Mutating a nanobody against an archaeal acyl carrier protein

Target, the acyl carrier protein of a Micrarchaeota archaeon: MDKKEVEKKVKGVVADVFDVSVKKLTPETDFVDDLHAKSMEIVELLAALEMEFGFRIPQRGVRDNRTVGQAVEYMYKRAKKLKK

Starting nanobody: EVQLVESGGGLVQPGGSLRLSCAASGFTIREYSMAWFRQAPGKEREGVSGINSIIGGTYYADSVKGRFTISSDNAKNTVYLQMNSLRPEDTAVYYCARGRMYRLLAPIGTRAKYWGKGTLVTVSS

Predicted structure:
């Protein structure tokens, strides 16, 4: 899975969970400041990402990744590590 | 103004088929995910099928897998649900919704903000 495919999946999930047009998402989009994420949306986001990628996401993956771009990078690295 | 209009419901015998349509206006379905939900009398609303046009994925509840097919026509801004081999337990009001399709597969999340008025499907002899 290349990085463009990972980005597409992450943005597609974010668009669904936060009910926003995928065209409005940029690497700098902040889940809290821009998308107004609360605890429930974060839980939903994690569950949806785990479903789309087929692997679990540890709690640190939530705390350390505030933007869409950071989420894409984290998921890419994790998917690459698990698929070797 | 976001609007979703379902159509295509009706009375059908067991084993029959129906095709539901959801015409969307006020937004482009290609930029979002879309879902079908249904609610039978006296029951809670449940997810049926979803399509994420961004990713190119389709999703189905286990109870309809193999019998129902979700699709979209981006030029017409319309989502379809082809329902085959219908059973009496499929009787419900069917709703089209924008977003929240991952609730089909996750027990947690908020209800969709935008819903249609619904279209009734009755499967009965």
């Amino acid at each position: 899975m290349d990085k463009k495919e990972v980005e597409k999946k992450v943005k597609g999930v974010v668009a669904d969970v936060f009910d926003v047009s995928v065209k409005k998402l940029t690497p700098e989009t902040d889940f809290v400041d821009d998308l107004h994420a609360k605890s429930m949306e974060i839980v939903e986001l994690l569950a949806a990402l785990e479903m789309e990628f087929g692997f679990r996401i540890p709690q640190r993956g939530v705390r350390d990744n505030r933007t869409v771009g950071q989420a894409v990078e984290y998921m890419y690295k994790r998917a690459k590590k698990l698929k070797k | 103004e976001v609007q979703l209009v379902e159509s295509g419901g009706g009375l059908v015998q067991p084993g029959g088929s129906l095709r539901l349509s959801c015409a969307a206006s006020g937004f482009t379905i290609r930029e979002y995910s879309m879902a079908w939900f249904r609610q039978a009398p006296g029951k809670e609303r449940e997810g049926v099928s979803g399509i994420n046009s961004i990713i190119g994925g389709t999703y189905y509840a286990d109870s309809v897998k193999g019998r129902f097919t979700i699709s979209s026509d981006n030029a017409k801004n319309t989502v379809y649900l082809q329902m085959n081999s219908l059973r009496p337990e499929d009787t419900a009001v069917y709703y089209c919704a924008r977003g929240r399709m991952y609730r089909l597969l996750a027990p947690i999340g908020t209800r969709a903000k935008y819903w249609g008025k619904g279209t009734l499907v009755t499967v009965s002899s």

The site spans the target's helical stretch from K8 to V17, the D19-S21 loop with neighboring V22 and K23, and a helical surface from M40 to E52. The nanobody's CDR1 lies along the loop, CDR2 covers target G12, and CDR3 reaches from target D19 and D16 to M51.

All structures and outcomes here are predictions from modeled complexes, not measurements. Numbering is sequential along each chain, and residues are the binder's unless labeled as the target's. Each round mutates the template, meaning the best design so far.

1. G109->S/Y114->F. In CDR3, G109 has no steady contact and Y114 grazes target D19. Put simply, the binder is predicted to stick about as before. S109 stays clear and F114 still grazes, suggesting the tyrosine hydroxyl adds little. The template is unchanged.

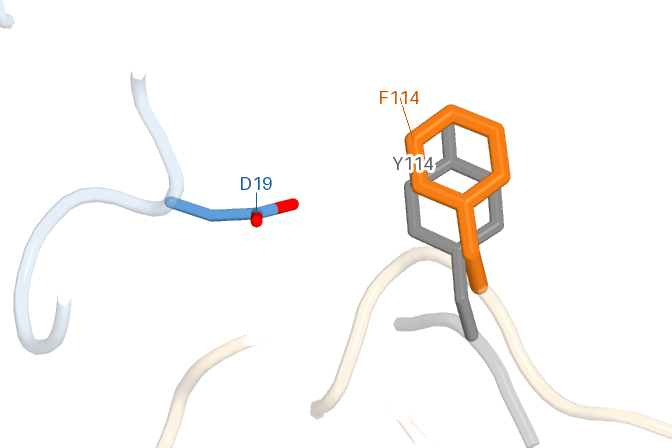
Y114->F near target D19, with the old side chain gray, the new one orange and target residues blue. Throughout, dashed lines are the polar contacts of just the one model drawn; the description keeps to bonds found in a majority of the models.

2. I55->F/M101->S. I55 in CDR2 rests against target K9, G12 and E52, while M101 in CDR3 hydrogen-bonds through its backbone to target D16. Swapping these in is predicted to leave a far weaker binder. No reliable pose emerges. Phenylalanine may crowd the helix, though the serine could also be responsible.

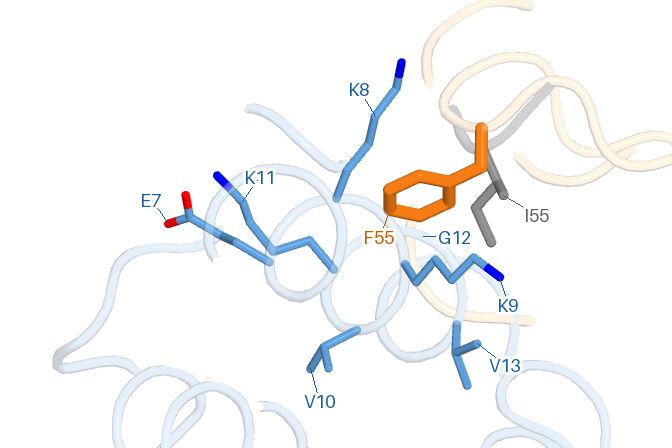
I55->F overlaid on the template's pose, beside target E7 through V13.

3. G57->R/Y102->I. G57 in CDR2 has no steady contact. Y102 in CDR3 touches target V13, D16, A48 and M51 and hydrogen-bonds to target E52. Think of this pair as a predicted upgrade, and the new template. R57 forms a salt bridge with target E52 despite the nearby positive charge of target K9, while Y59 loses its hydrogen bond to that glutamate. I102 meets target A48 and bonds through its backbone to target D16, and Y32 gains contact with target D19. The new charge pair may more than replace the tyrosine hydrogen bonds.

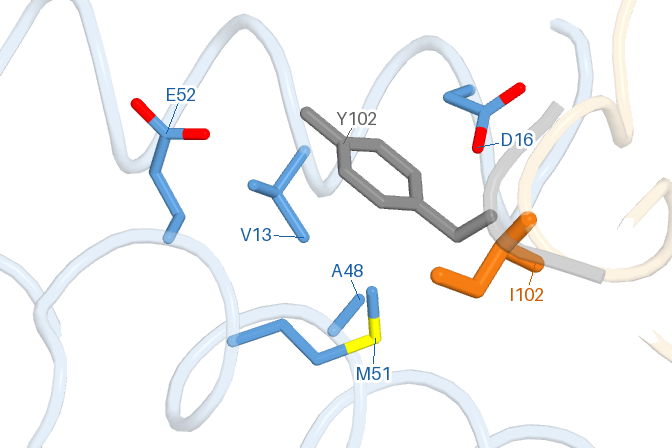
Y102->I among target V13, D16, A48, M51 and E52.

4. N52->E/L105->M. N52 in CDR2 hydrogen-bonds to the backbone of target G12, and L105 in CDR3 leans on target M51. Put simply, the binder is expected to stick far less tightly. It has no dependable pose. Glutamate cannot donate asparagine's hydrogen bond and may be repelled by target D16 and E52.

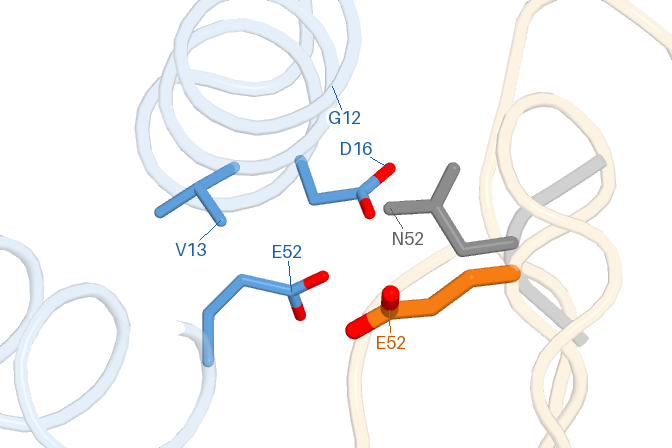
N52->E near target G12, V13, D16 and E52.

5. N52->Y/R103->H. N52 bonds to target G12, and R103 in CDR3 forms a salt bridge with target E44. This swap leaves a much weaker binder in the prediction, without a clear placement. Both replacements for N52 are larger, so space may be limited there, but neither is tested alone.

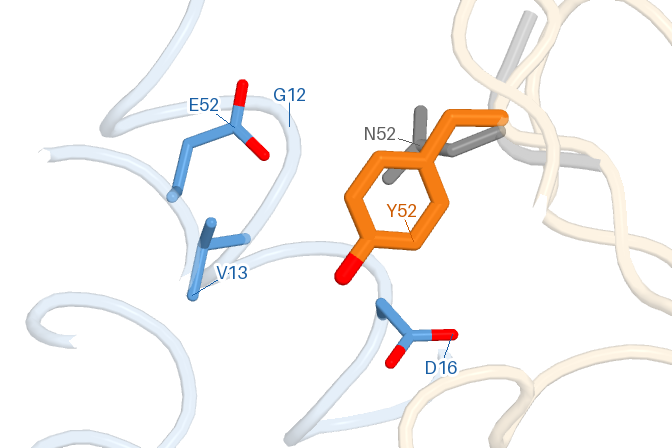
N52->Y near target G12, V13, D16 and E52.

6. I54->Y/Y59->H/I102->L. In CDR2, I54 sits against target G12 and V22, and Y59 brushes target M51 and E52. I102 contacts target D16 and A48. Think of these as a large predicted downgrade. Y54 trades target G12 for K8, while H59 and L102 only skim target M51. The isoleucines' shapes probably fit these helical surfaces better.

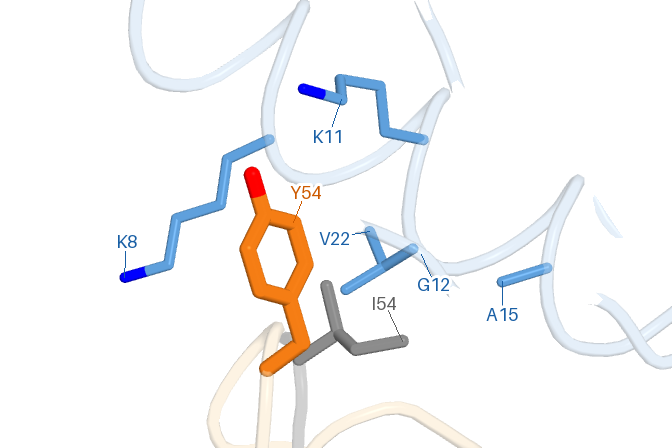
I54->Y beside target K8, K11, G12, A15 and V22.

7. R30->S/R103->F. R30 in CDR1 has no steady contact, and R103 pairs with target E44. Put simply, the binder is predicted to stick more tightly, and it becomes the template. Neither new residue holds a contact, but R111 gains a salt bridge to target E41, and M101 settles against target D16 as I102 loses its bond there. The benefit may be indirect, through a rearranged CDR3.

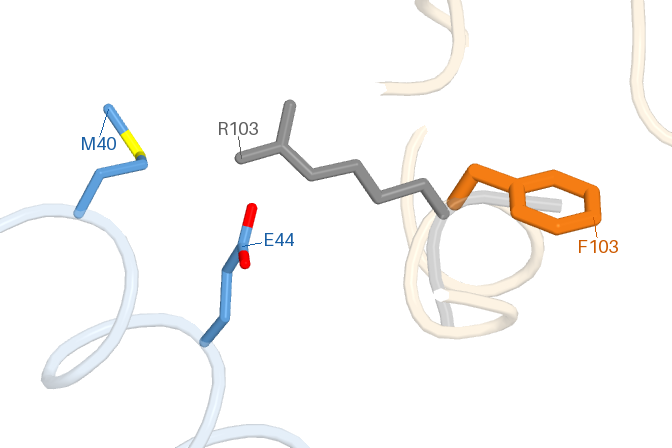
R103->F near target M40 and E44.

8. R98->Y/I102->V/Y114->M. R98 in CDR3 forms a salt bridge with target D19, which Y114 grazes, and I102 lies against target E44 and A48. Swapping these in is expected to weaken binding greatly. No convincing pose remains. Losing the charge pair is a plausible cause, perhaps compounded by valine's shorter reach.

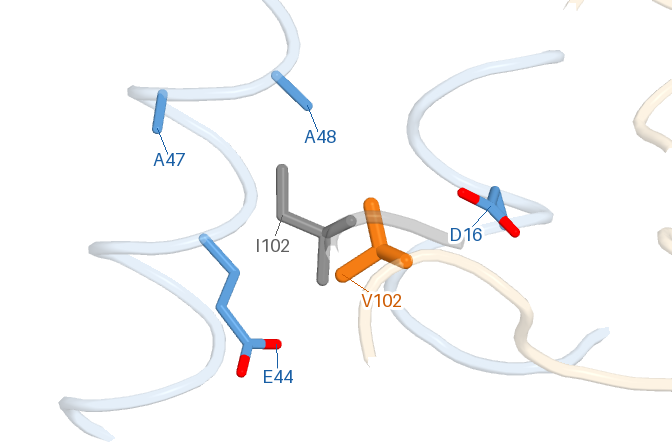
I102->V near target D16, E44, A47 and A48.

9. Y32->L/S33->P/G99->A. In CDR1, Y32 covers target D19 to S21, bonding to the serine's backbone, and S33 hydrogen-bonds to target D16. G99 in CDR3 skims target D16 and D19. Think of this set as a steep computed downgrade. L32 and A99 make only glancing contact, and P33 touches target A15 and D16 without a hydrogen bond. R100 loses its backbone bonds to target D16, and I102 leaves target A48. Disrupted bonding around that aspartate probably contributes.

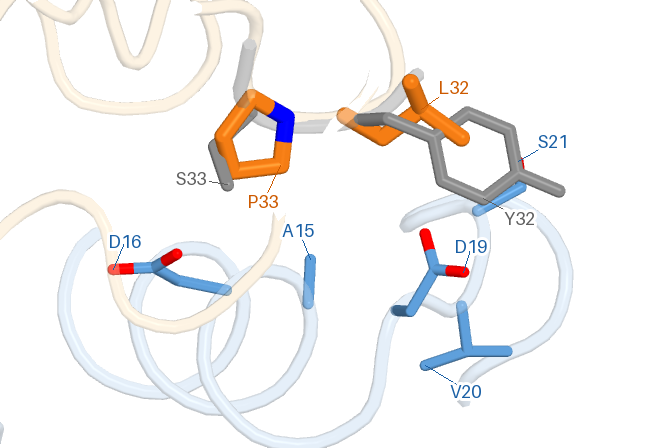
Y32->L/S33->P beside target A15, D16 and D19 through S21.

10. Y32->A/R100->N/R111->H. Y32 covers the target loop. In CDR3, R100 hydrogen-bonds to target D16 and V17, while R111 touches target M40 and pairs with target E41 and E44. Put simply, the modeled binder sticks far less tightly. Its placement is uncertain, plausibly because it loses both an aromatic contact and positive charge facing an acidic surface.

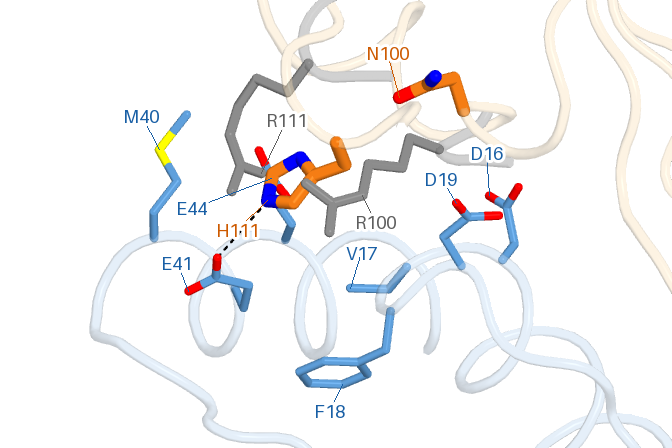
R100->N/R111->H near target D16 through D19, M40, E41 and E44.

11. R57->Y/R98->Y/G99->N. The arginines pair with target E52 and D19, respectively, and G99 lightly touches target D16 and D19. Swapping these in gives a far weaker predicted binder, with no trustworthy pose. The likely reason is that neutral tyrosines cannot replace the salt bridges.

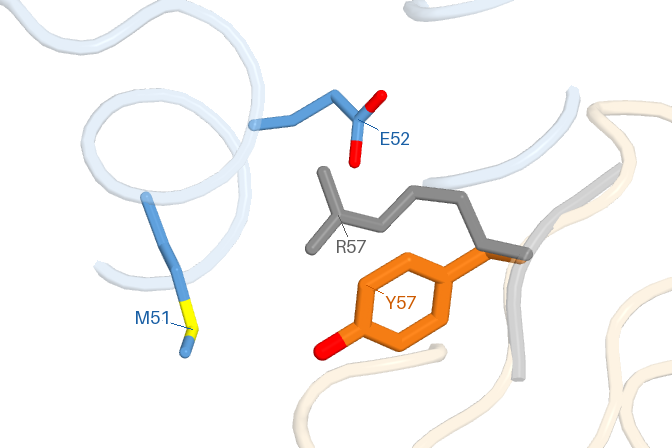
R57->Y overlaid on the template's pose, beside target M51 and E52.

12. R98->K/L105->I. R98 pairs with target D19, and L105 rests on target M51. Think of this pair as a major downgrade in predicted binding. Yet K98 keeps the salt bridge and I105 still meets the methionine, so the contacts do not explain the drop.

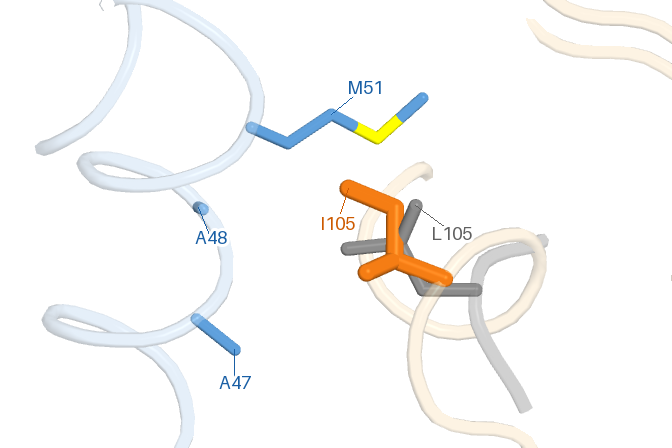
L105->I near target A47, A48 and M51.

13. S33->T/R100->K/A106->G. S33 bonds to target D16, R100 bonds to target D16 and V17, and A106 in CDR3 has no steady contact. Put simply, these mutations are predicted to tighten binding, and they enter the template. T33 and K100 preserve those bonds, and K100 adds a salt bridge to target E44. F103 now touches that glutamate and I102 regains its backbone bond to target D16, though L105 leaves target M51. Adding a charge pair while keeping the hydrogen bonds may explain the gain.

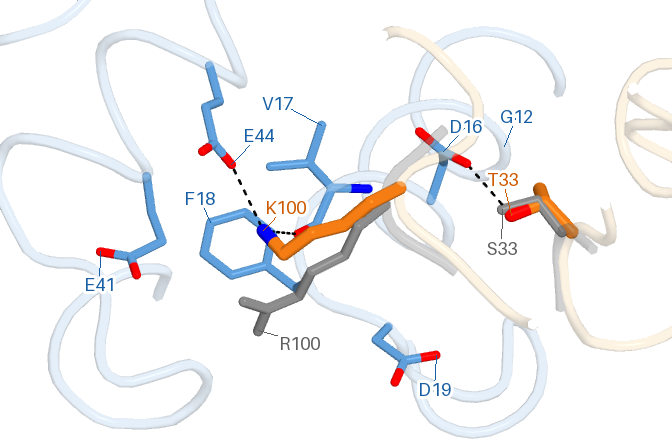
S33->T/R100->K near target G12, D16 through D19, E41 and E44.

14. R98->F/I102->R. R98 pairs with target D19, while I102 bonds to target D16 and nestles against target A48 and M51. This swap is expected to leave a much weaker binder. No reliable pose appears, perhaps because charge is removed from a salt bridge and introduced at a nonpolar patch.

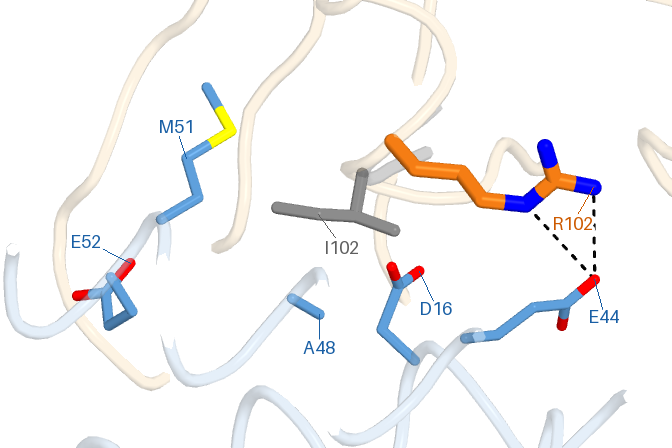
I102->R among target D16, E44, A48, M51 and E52.

15. I55->F/R57->H. I55 contacts target K9, G12 and E52, and R57 pairs with that glutamate. Think of these as a large modeled downgrade, leaving no settled pose. Phenylalanine at 55 has now fared poorly with different partners, which suggests crowding, and mostly neutral histidine is unlikely to keep the salt bridge.

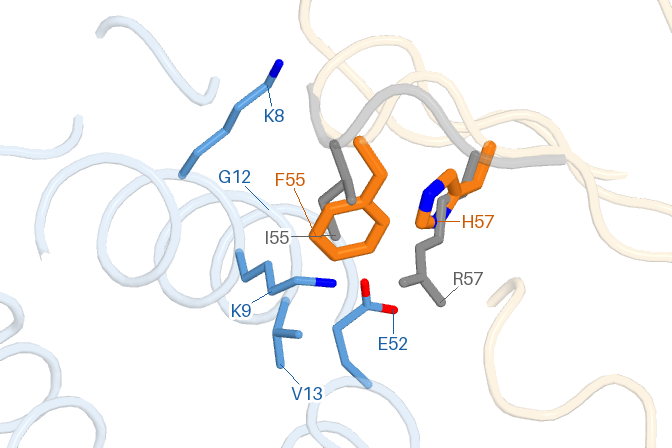
I55->F/R57->H beside target K8, K9, G12, V13 and E52.

16. E31->Q/G99->R. E31 in CDR1 hydrogen-bonds to target S21 and V22 and forms a salt bridge with target K23. G99 grazes target D16 and D19. Put simply, the predicted grip is far looser, and the pose is uncertain. Glutamine lacks the charge to pair with lysine, and arginine may not fit in glycine's place.

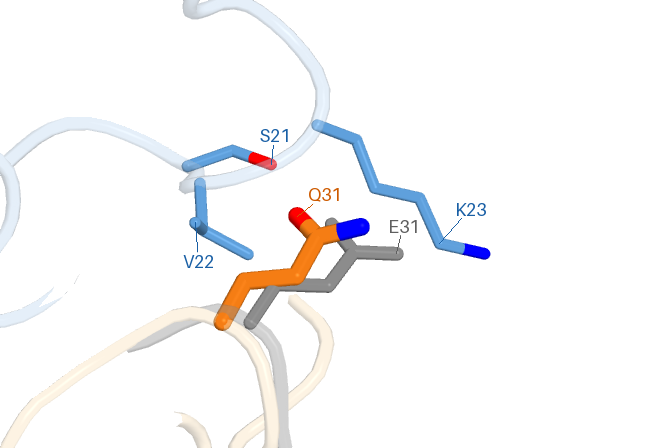
E31->Q overlaid on the template's pose, beside target S21, V22 and K23.

17. I54->V/M101->I. I54 touches target G12 and V22, and M101's backbone bonds to target D16. Swapping these in is computed to leave a far weaker binder. Those contacts survive, and I101 also presses against the aspartate, so the contacts offer no clear explanation.

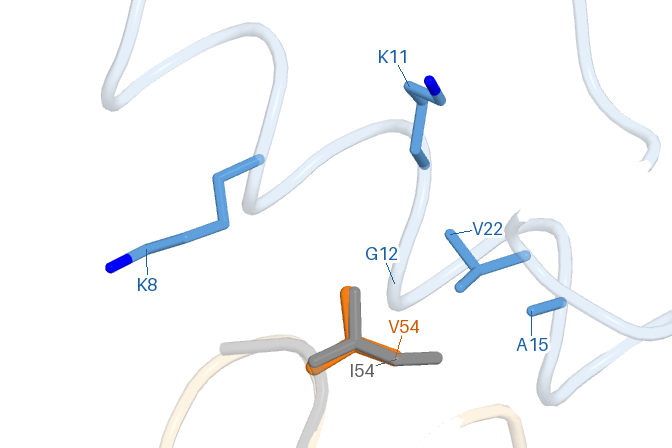
I54->V beside target K8, K11, G12, A15 and V22.

18. E31->Q/R98->H/M101->H. E31 pairs with target K23, R98 pairs with target D19, and M101 bonds to target D16. Think of this set as a severe predicted downgrade. No dependable pose emerges, possibly because the salt bridges at both ends of the target loop are lost.

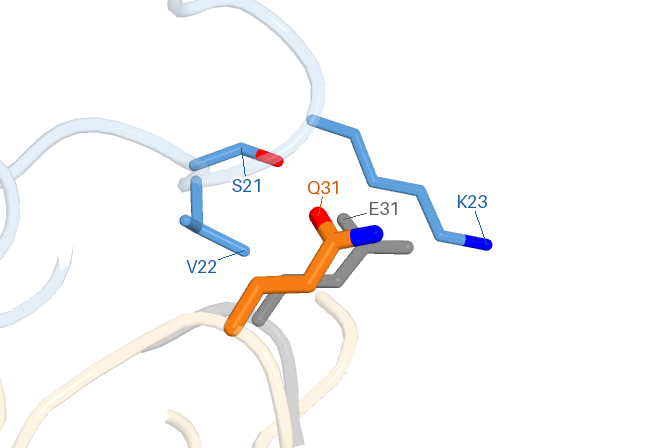
E31->Q laid onto the template's pose, near target S21, V22 and K23.

The best design comes from round 13 and carries R30->S/S33->T/G57->R/R100->K/Y102->I/R103->F/A106->G. Its interface is modeled with confidence, and it is predicted to bind far better than the starting nanobody.

Final sequence: EVQLVESGGGLVQPGGSLRLSCAASGFTISEYTMAWFRQAPGKEREGVSGINSIIGRTYYADSVKGRFTISSDNAKNTVYLQMNSLRPEDTAVYYCARGKMIFLLGPIGTRAKYWGKGTLVTVSS

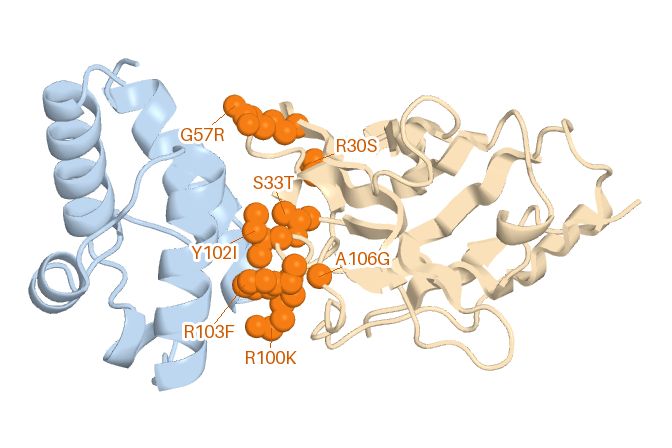
The final complex, with the target pale blue, the binder pale orange and side chains that differ from the start as orange spheres.

So what does this target want? The predictions favor hydrogen bonds around target D16, from a small hydroxyl side chain at 33 and the backbone of residues 100 to 102. They also favor complementary charges: R57 for target E52, R98 for target D19, K100 and R111 for target E44, and E31 for target K23. Close fit comes from aromatic Y32 on the target loop, the compact donor N52 with I54 and I55 around target G12, and nonpolar I102 against target A48 and M51.

They disfavor bulkier residues at 52, 54, 55 and 99, smaller ones at 32, and neutralizing those charge pairs. Even conservative changes at 54, 98, 101 and 105 appear in much weaker predicted binders. Since every round combines mutations, these preferences for individual positions remain inferences.